Side-chain changes in an antibody Fv directed at a Raineyella AsnC/Lrp protein

The target was a transcription regulator AsnC/Lrp ligand binding domain-containing protein from Raineyella, or possibly one domain of it: MVGTAEAGATQVAAAQVEAYVLVQTEVGRSEEVTAAIRSIAGVVHADGVTGPYDVIVRAHATDMMALGRLIRAVQEVDGIARTVTCPVMAE

The starting antibody Fv, numbered sequentially along each chain, was: VH: QVQLVQSGAEVKKPGASVKVSCKAFGYTFTDYDIHWVRQAPGQGLEWVGWIFIGKGRKNYAQKFQGRVTMTRDTSISTAYMELSRLRSDDTAVYYCARFDNIFDNLDIWGQGTMVTVSS VL: DIQMTQSPSSVSASVGDRVTIACRASESVLFFLNWYQQRPGKAPQLLIYAAKILHSGVPSRFSGSGSGTDFTLTINSLQPEDFATYYCQQSFLTPLTFGGGTKLEIK

Predicted complex (target, then binder):
């Protein structure tokens, strides 16, 4: 089972993927949303920013499938209006 | 093997409503979102809106706000788009498409559902 | 809303030709720009995403370039199956918006 191999039984089975997630929040909710995002496993940093988006999230996962689930966990945080994902390219 | 299968063509009169279904096969339905895009005969593509499959949150293009409702039933891996108060310029092929939230694109499209609104 | 403008609206070309299609956004969409191919009577299919990355199974004769507001789709050595309409689409901000399309006719 590829998904369970992420437990570190063998280094060959594990891969790490990264992404930045741009988050727009409901008006006045960016501080609480940032705090909630920071509690999600795999989130490295979450920072409030200026521009058309309110929060930038840096995240890690063991593979693309796990990354997708992490992004969806971010999307489920109350107070989020939209997200856009920037996968980090390898090499 | 990954595919979206839509309900069949509909013929409606002005003022009626239509509900189009979009059933997902070959992937975990809750891992992706569904967007709806329409194409009037001989015309380009027009985004109608989308639904977050997990939480059910929706976002509609302004021109459809108040007339469109997007829902889903995760137990049968099916998304729905209902458009009410139909008029002749709603005649179009309606597509559902899977949105890849990692790469931000519409990577799998349904076959389309022709909705004809005629007097 | 971000308007996407494609040019030309149509082009006729021969098998083996190189064809270039332009797409311009009314404001920056960074690299959040996709290209779709629609064959007559069929649903659109993803061709290129993130401005320049080929979707799985897309022939290498297709390439994309650009960022910000100006983007280009290039087809090298045109094949008969490339007869289709091509759409650009931005996914940076909602509403998602498409270009008006470019119809490619094979002579």
């Amino acid at each position: 089972m590829v998904g369970t191999a992420e437990a570190g039984a063998t280094q060959v089975a594990a891969a790490q993927v990264e992404a930045y997630v741009l988050v727009q929040t409901e008006v006045g909710r960016s501080e609480e949303v940032t705090a909630a995002i920071r509690s999600i496993a795999g989130v490295v940093h979450a920072d409030g920013v200026t521009g058309p988006y309110d929060v930038i999230v840096r995240a890690h996962a063991t593979d693309m499938m796990a990354l997708g689930r992490l992004i969806r966990a971010v999307q489920e945080v109350d107070g989020i209006a939209r997200t856009v994902t920037c996968p980090v390219m390898a090499e | 093997q990954v595919q979206l299968v839509q309900s069949g063509a509909e013929v409606k009169k002005p003022g009626a409503s239509v509900k189009v279904s979009c059933k997902a096969f070959g992937y975990t339905f809750t891992d992706y979102d569904i967007h709806w895009v329409r194409q009037a005969p001989g015309q380009g593509l027009e985004w109608v809106g989308w639904i977050f499959i997990g939480k059910g949150r929706k976002n509609y293009a302004q021109k459809f706000q108040g007339r469109v409702t997007m829902t889903r039933d995760t137990s049968i891996s099916t998304a729905y788009m209902e458009l009410s108060r139909l008029r002749s310029d709603d005649t179009a092929v309606y597509y559902c498409a899977r949105f890849d939230n990692i790469f931000d694109n519409l990577d799998i499209w349904g076959q389309g559902t022709m909705v004809t609104v005629s007097s | 809303d971000i308007q996407m403008t494609q040019s030309p609206s149509s082009v006729s070309a021969s098998v083996g030709d190189r064809v270039t299609i332009a797409c311009r956004a009314s404001e920056s969409v960074l690299f959040f720009l996709n290209w779709y191919q629609q064959r007559p009577g069929k649903a659109p299919q993803l061709l290129i995403y993130a401005a320049k990355i080929l979707h799985s199974g897309v022939p290498s004769r297709f390439s994309g370039s650009g960022s910000g507001t100006d983007f280009t789709l290039t087809i090298n050595s045109l094949q008969p199956e490339d007869f289709a309409t091509y759409y650009c689409q931005q996914s940076f901000l909602t509403p998602l918006t498409f270009g008006g399309g470019t119809k490619l006719e094979i002579k």

All structures and effects on binding described here were predicted by computation, and none was measured.

The first variant carried heavy-chain F99Y/D104N, both in CDR-H3, and its computed binding went up. Phe99 had made no consistent contact, whereas Tyr99, with its added hydroxyl, hydrogen-bonded to target Arg82. Asn104 kept the aspartate's hydrogen bond to the backbone of target Thr85, while giving up a negative charge and the packing against target Val84 and Thr85. Either change could have produced the gain. This variant became the parent, the best design so far and the basis for further changes.

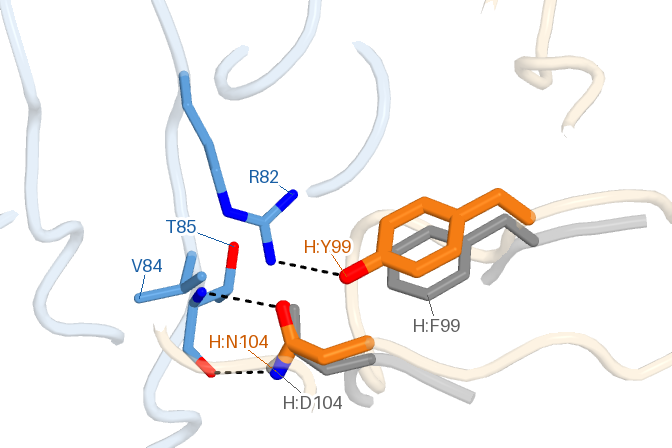
Heavy-chain F99Y/D104N with target Arg82, Val84 and Thr85, with old side chains in gray, new ones in orange and target residues in blue. Dashes in these pictures mark polar contacts in a single prediction; the text counts only contacts that most of the models share.

Combining heavy-chain I102V in CDR-H3 with light-chain L96Y in CDR-L3 lowered computed binding, and the parent was kept. The shorter Val102 lay against target Ile71 instead of Gly68, and Tyr96, like the leucine before it, only grazed the target. Target Arg82 lost its hydrogen bonds with heavy-chain Tyr99 and the backbone of light-chain Ser91, and a new one with light-chain Thr94 apparently did not compensate.

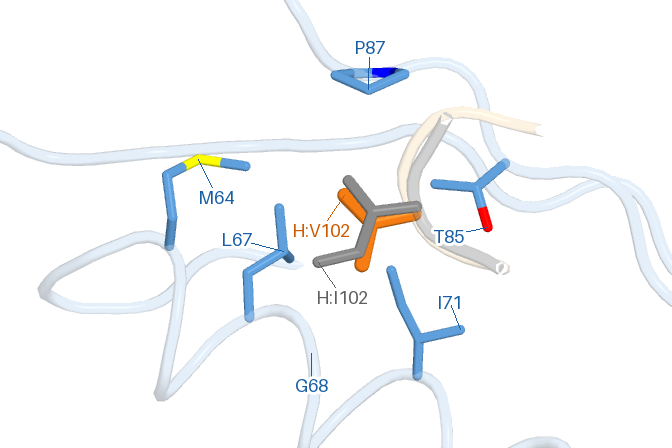
Heavy-chain I102V among target Met64, Leu67, Gly68 and Ile71.

With light-chain L96Y alone, computed binding also went down. The tyrosine made only glancing contact with target Arg82 and Thr83, and the same two hydrogen bonds to Arg82 disappeared. That disturbance therefore did not require the heavy-chain change. The larger ring probably unsettled the arginine without offering it a useful interaction in return, and the change was dropped.

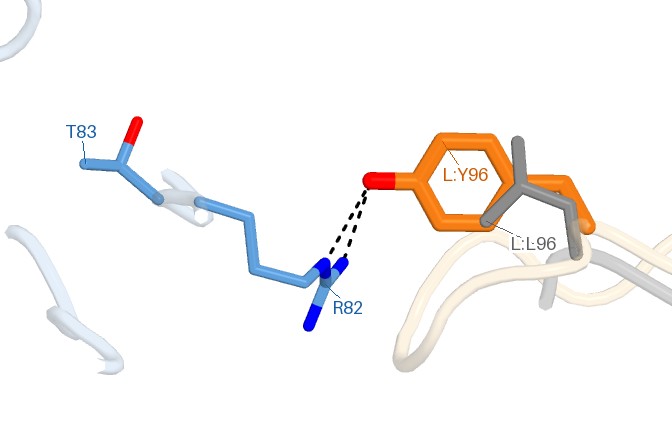
Light-chain L96Y beside target Arg82 and Thr83.

Heavy-chain N104Y in CDR-H3 was next paired with light-chain T94A in CDR-L3, and computed binding fell steeply. In the parent, Asn104 bonded to the backbone of target Thr85 and Thr94 rested against target Arg82. The variant could not be placed reliably on the target, so its contacts were unknown. Crowding by the tyrosine and loss of the threonine's packing were both plausible causes, and neither change was kept.

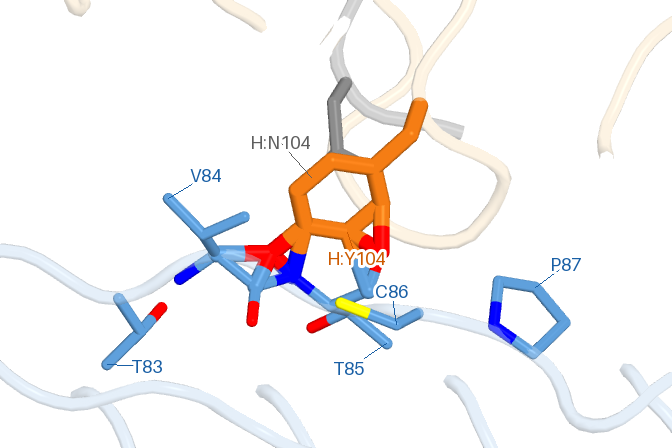
Heavy-chain N104Y with the target segment from Thr83 to Pro87.

Light-chain F92Y, in CDR-L3, left computed binding about the same. Tyr92 preserved the packing and the backbone hydrogen bond with target Tyr53, although it no longer lay against target Pro52. Either aromatic ring seemed adequate here, and a bond made through the binder's main chain had no need of an extra hydroxyl. Phe92 stayed.

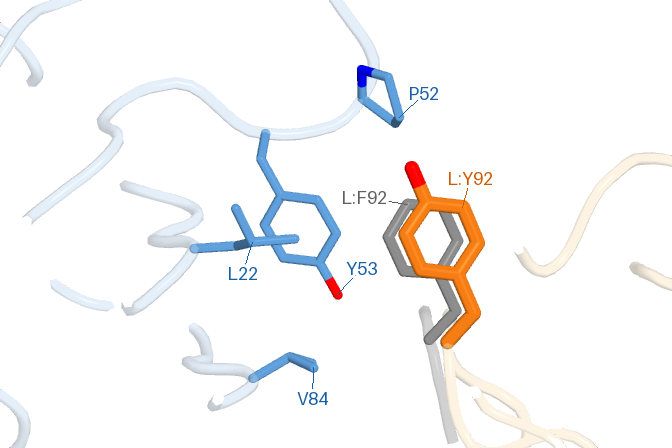
Light-chain F92Y near target Leu22, Pro52, Tyr53 and Val84.

Computed binding was essentially unchanged by heavy-chain I102L in CDR-H3. Isoleucine had touched Gly68 on a target helix, while leucine, which branches farther from the backbone, reached Met64 and Leu67 of that helix instead. Heavy-chain Asn101 also gained packing against target Gln75. One set of nonpolar contacts appeared to have been traded for another of similar value, and the parent was retained.

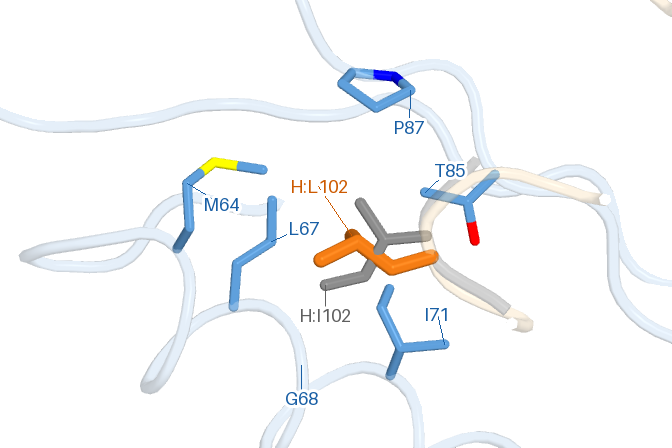
Heavy-chain I102L with target Met64, Leu67, Gly68 and Ile71.

The CDR-H2 change heavy-chain W50R brought computed binding down and was discarded. Trp50 had only brushed target Ala81, and Arg50 did little more with target Ala81 and Arg82. Light-chain Leu93 gained packing against Arg82, but heavy-chain Tyr99 lost its hydrogen bond to that residue and heavy-chain Phe52 lost contact with target Gln75. A second positive charge near Arg82 was probably unfavorable, and removing the indole may have left its neighbors less well supported.

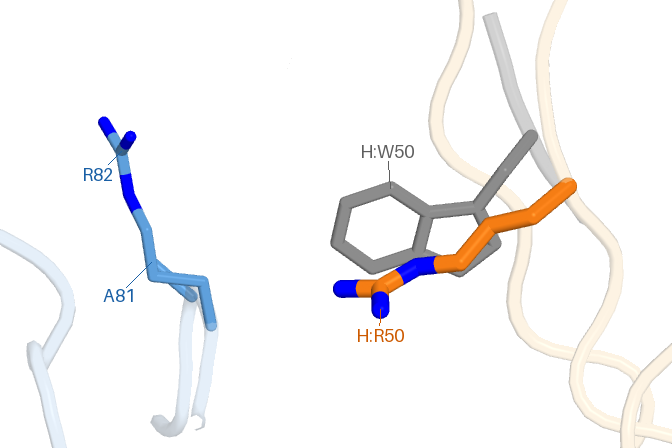
Heavy-chain W50R beside target Ala81 and Arg82.

When heavy-chain R57Y in CDR-H2 was joined by light-chain S91W in CDR-L3, computed binding went far down. Arg57 had hydrogen-bonded to the backbone of target Gln75, and the backbone of Ser91 to target Arg82. No dependable model of the new complex emerged. Tyrosine may have been unable to replace the flexible arginine donor, or tryptophan may have been too large for the serine's place. The parent stood.

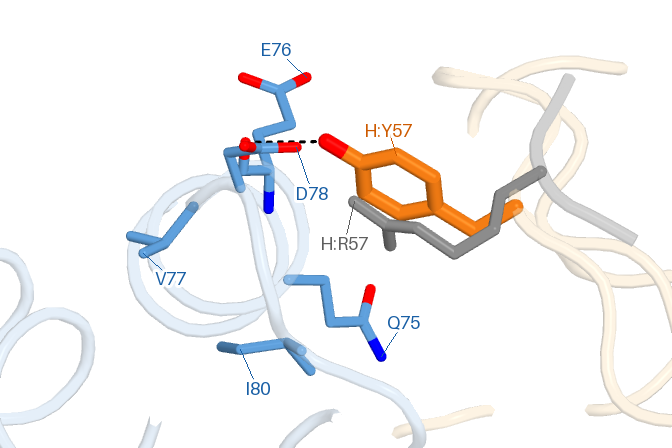
Heavy-chain R57Y with target Gln75, Glu76, Asp78 and Ile80.

Heavy-chain K55N/N101H, spanning CDR-H2 and CDR-H3, reduced computed binding and was not carried forward. Lys55 had lain along target Glu76 and bonded to its backbone, whereas the shorter, neutral asparagine scarcely reached that region. His101 kept the main-chain hydrogen bond to target Thr85 but exchanged a hydrogen bond to target Gln75 for packing against Gln75 and Ile71. Removing a positive charge beside an acidic part of the target was a likely cost, although the two changes were not separated.

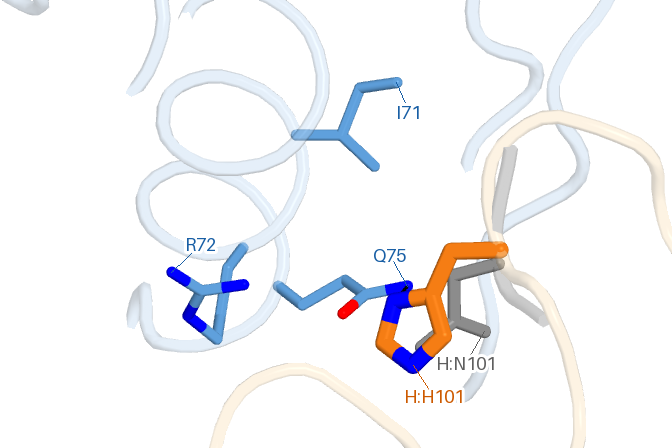
Heavy-chain N101H near target Ile71, Arg72 and Gln75.

Heavy-chain N101Q made no appreciable difference to computed binding. Glutamine reproduced both of the asparagine's hydrogen bonds, one to target Gln75 and one through its main chain to target Thr85. The site evidently accommodated an amide one methylene longer without benefiting from the reach, so Asn101 remained.

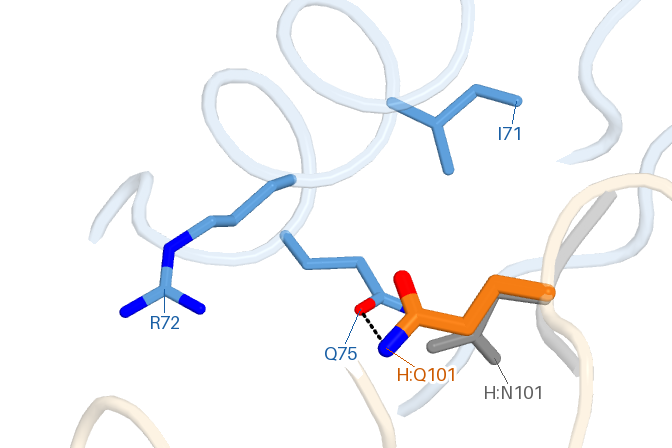
Heavy-chain N101Q alongside target Ile71, Arg72 and Gln75.

A variant bearing heavy-chain F52M/N104H, in CDR-H2 and CDR-H3 respectively, showed a large drop in computed binding and was set aside. Phe52 had covered target Gln75 and Glu76, and Asn104 had bonded to the backbone of target Thr85. The variant's position on the target was too uncertain to show what replaced these contacts. A ring at position 104 had now accompanied a severe loss twice, which suggested limited room, although losing the flat face of Phe52 could also have mattered.

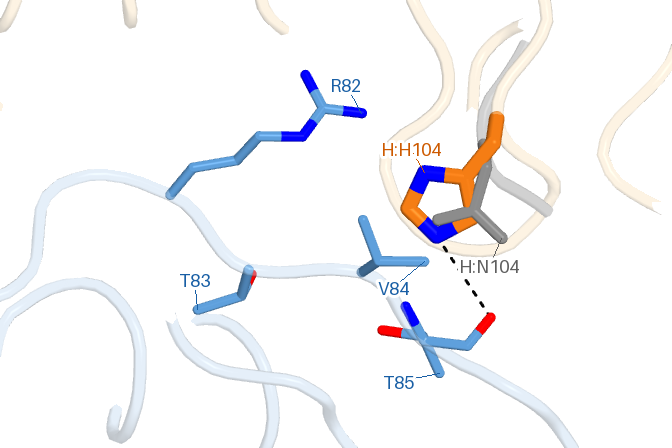
Heavy-chain N104H with the target strand from Arg82 to Thr85.

With light-chain S91D in CDR-L3, computed binding held roughly level. Asp91 retained the backbone hydrogen bond to target Arg82 and added a salt bridge with it. The contacts alone did not explain the lack of gain, though the cost of stripping water from a carboxylate may have offset the attraction. The parent kept Ser91.

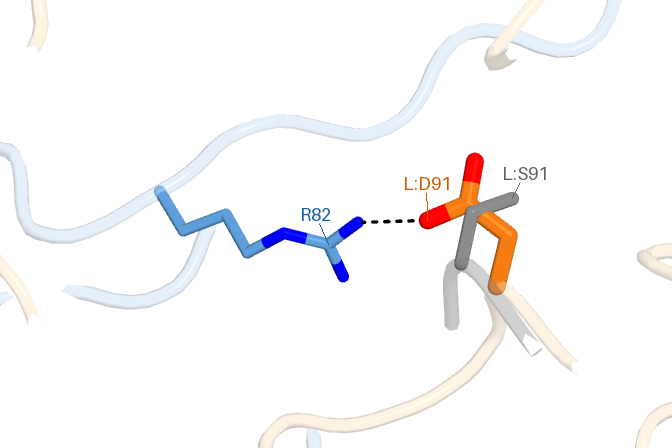
Light-chain S91D beside target Arg82.

Light-chain F32L, in CDR-L1, raised computed binding and gave the new parent. Phenylalanine had contacted Val84 and Cys86 on a target strand, whereas leucine contacted only Val84. No new interaction at this position accounted for the improvement. The smaller aliphatic side chain may simply have fitted more comfortably against the strand while keeping the contact hydrophobic.

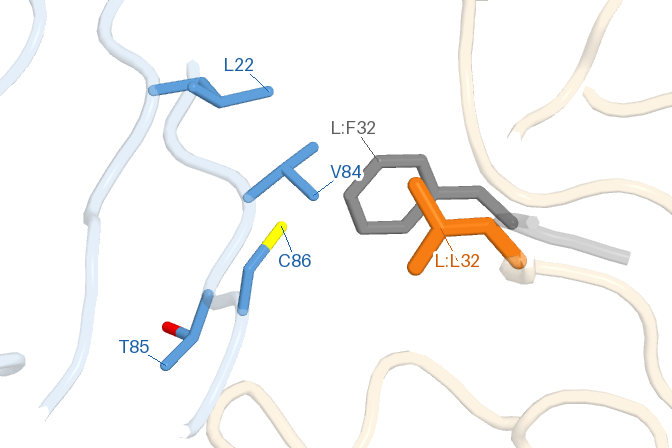
Light-chain F32L with target Leu22, Val84, Thr85 and Cys86.

On this parent, heavy-chain N104Y together with light-chain L93I in CDR-L3 sent computed binding sharply down, and both were discarded. Asn104 had bonded to the backbone of target Thr85, and Leu93 had rested on target Pro52 and Tyr53, but the variant yielded no trustworthy arrangement for comparison. Because the light-chain change was conservative, and three different pairings with a ring at heavy-chain position 104 had fared alike, bulk there was the likelier cause. It was never tested alone.

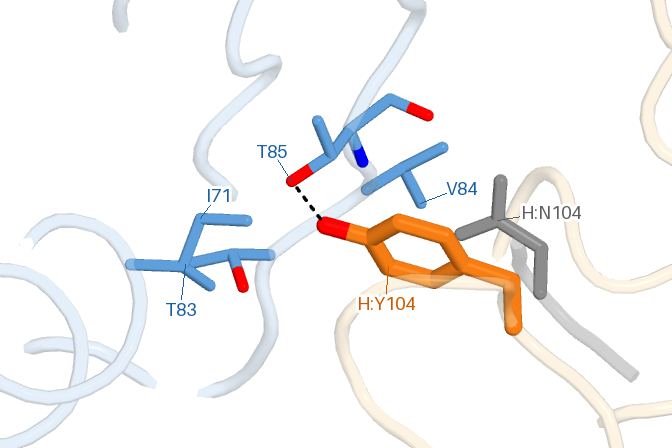
Heavy-chain N104Y near target Ile71, Thr83, Val84 and Thr85.

Heavy-chain W50F/F52L made two CDR-H2 side chains smaller, and computed binding went down. Trp50 packed against target Arg82 in this parent, but Phe50 had no lasting contact. Leu52 still met target Gln75 but no longer reached Glu76. The larger aromatic surfaces were probably better able to cover these long target side chains, and both original residues were kept.

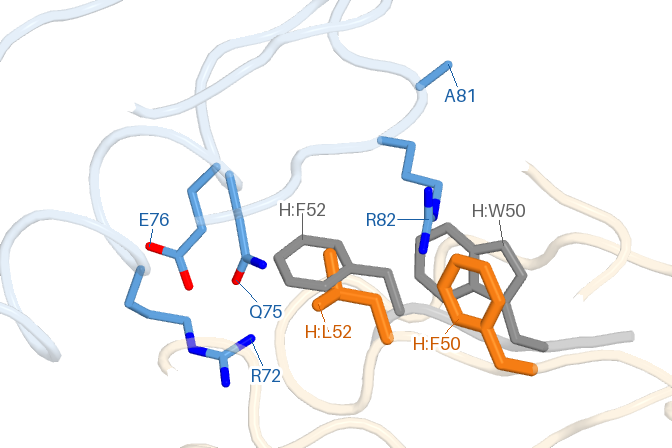
Heavy-chain W50F/F52L with target Gln75, Glu76, Ala81 and Arg82.

Heavy-chain I102L was then combined with light-chain T94D in CDR-L3, and computed binding rose, making this variant the parent. Leu102 now touched target Met64 and Leu67 as well as Gly68. Asp94 preserved the threonine's packing against target Arg82 and added a salt bridge. Elsewhere, heavy-chain Arg57 gained a hydrogen bond to target Gln75 and lost one to the backbone of target Ile80, while heavy-chain Phe52 lost contact with target Glu76. Since I102L alone had been neutral, the salt bridge was an appealing explanation, but that earlier comparison had used a different parent.

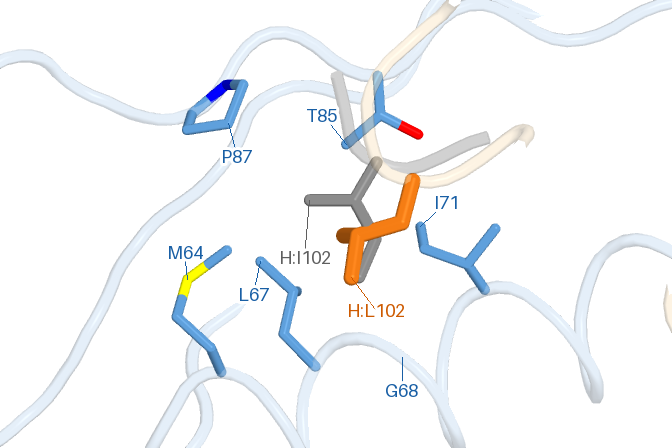
Heavy-chain I102L among target Met64, Leu67, Gly68 and Ile71.

Heavy-chain D31H/F103Y, in CDR-H1 and CDR-H3, was introduced with light-chain S91V in CDR-L3, and computed binding went up. His31 stayed against target Arg72 but lacked the aspartate's salt bridge. Tyr103 lay on target Met64 as phenylalanine had, and Val91 maintained the backbone hydrogen bond to target Arg82. These contacts offered no clear reason for the gain, and no single change could be credited. All three were kept.

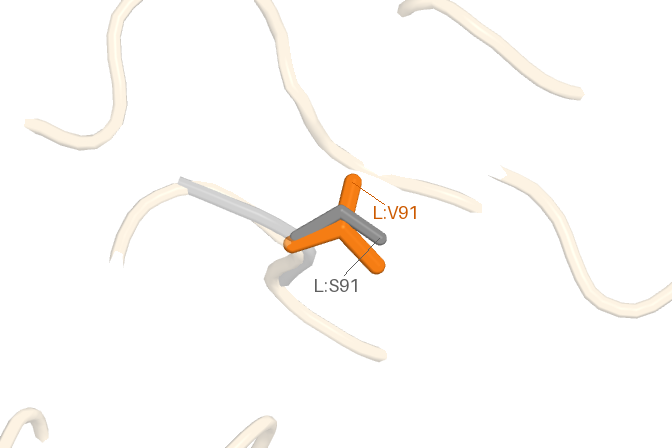
Light-chain S91V, with no target residue near enough to be drawn.

That variant was the best overall, with computed binding far above that of the starting Fv. It carried heavy-chain D31H/F99Y/I102L/F103Y/D104N and light-chain F32L/S91V/T94D, and its interface was predicted with confidence.

Its sequence was: VH: QVQLVQSGAEVKKPGASVKVSCKAFGYTFTHYDIHWVRQAPGQGLEWVGWIFIGKGRKNYAQKFQGRVTMTRDTSISTAYMELSRLRSDDTAVYYCARYDNLYNNLDIWGQGTMVTVSS VL: DIQMTQSPSSVSASVGDRVTIACRASESVLFLLNWYQQRPGKAPQLLIYAAKILHSGVPSRFSGSGSGTDFTLTINSLQPEDFATYYCQQVFLDPLTFGGGTKLEIK

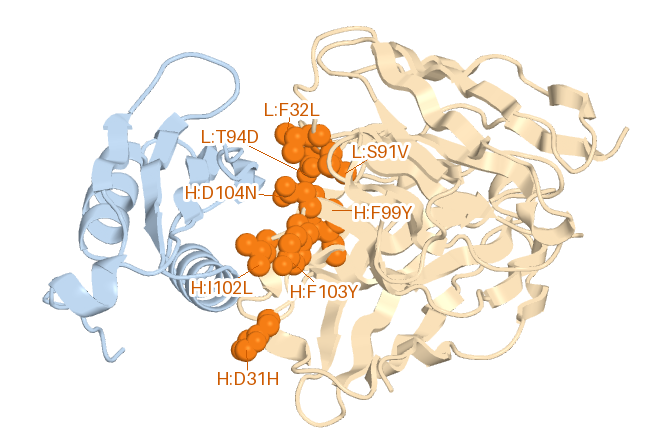
The whole final complex, with the target in pale blue, the binder in pale orange and the side chains that differ from the start as orange spheres.

Taken together, the predictions favored a binder that surrounded target Arg82 and followed the strand leading from it. The arginine was met by a broad aromatic face at heavy-chain Trp50, a carboxylate at light-chain Asp94 and the backbone of light-chain positions 91 and 92. Placement of the charge seemed to matter, since aspartate at light-chain position 91 brought no gain. Heavy-chain Tyr99 was retained, although its early bond to Arg82 was not among the final contacts. Along the strand, the preferred residues were a compact polar heavy-chain Asn104 at the backbone of target Thr85 and a moderately sized hydrophobic light-chain Leu32 at target Val84, with light-chain Phe31 covering target Cys86.

On the target helix, the predictions favored nonpolar packing by heavy-chain Leu102 and Tyr103 around Met64, an amide at heavy-chain position 101 and the ring of heavy-chain Phe52 near Gln75. Heavy-chain His31 packed against target Arg72 without needing a salt bridge. The long, basic heavy-chain Lys55 and Arg57 suited the acidic groups and backbone carbonyls between target Gln75 and Asp78. The target's Pro52 and Tyr53 loop was matched by an aromatic residue at light-chain position 92 and a leucine at 93.

The clearest things to avoid were arginine at heavy-chain position 50 and tyrosine at light-chain position 96, each of which lowered computed binding by itself. On the less direct evidence of paired changes, the predictions also disfavored rings at heavy-chain position 104, shrinking the CDR-H2 aromatics, replacing heavy-chain Lys55 with a short neutral residue, and placing large aromatics at heavy-chain position 57 and light-chain position 91 together.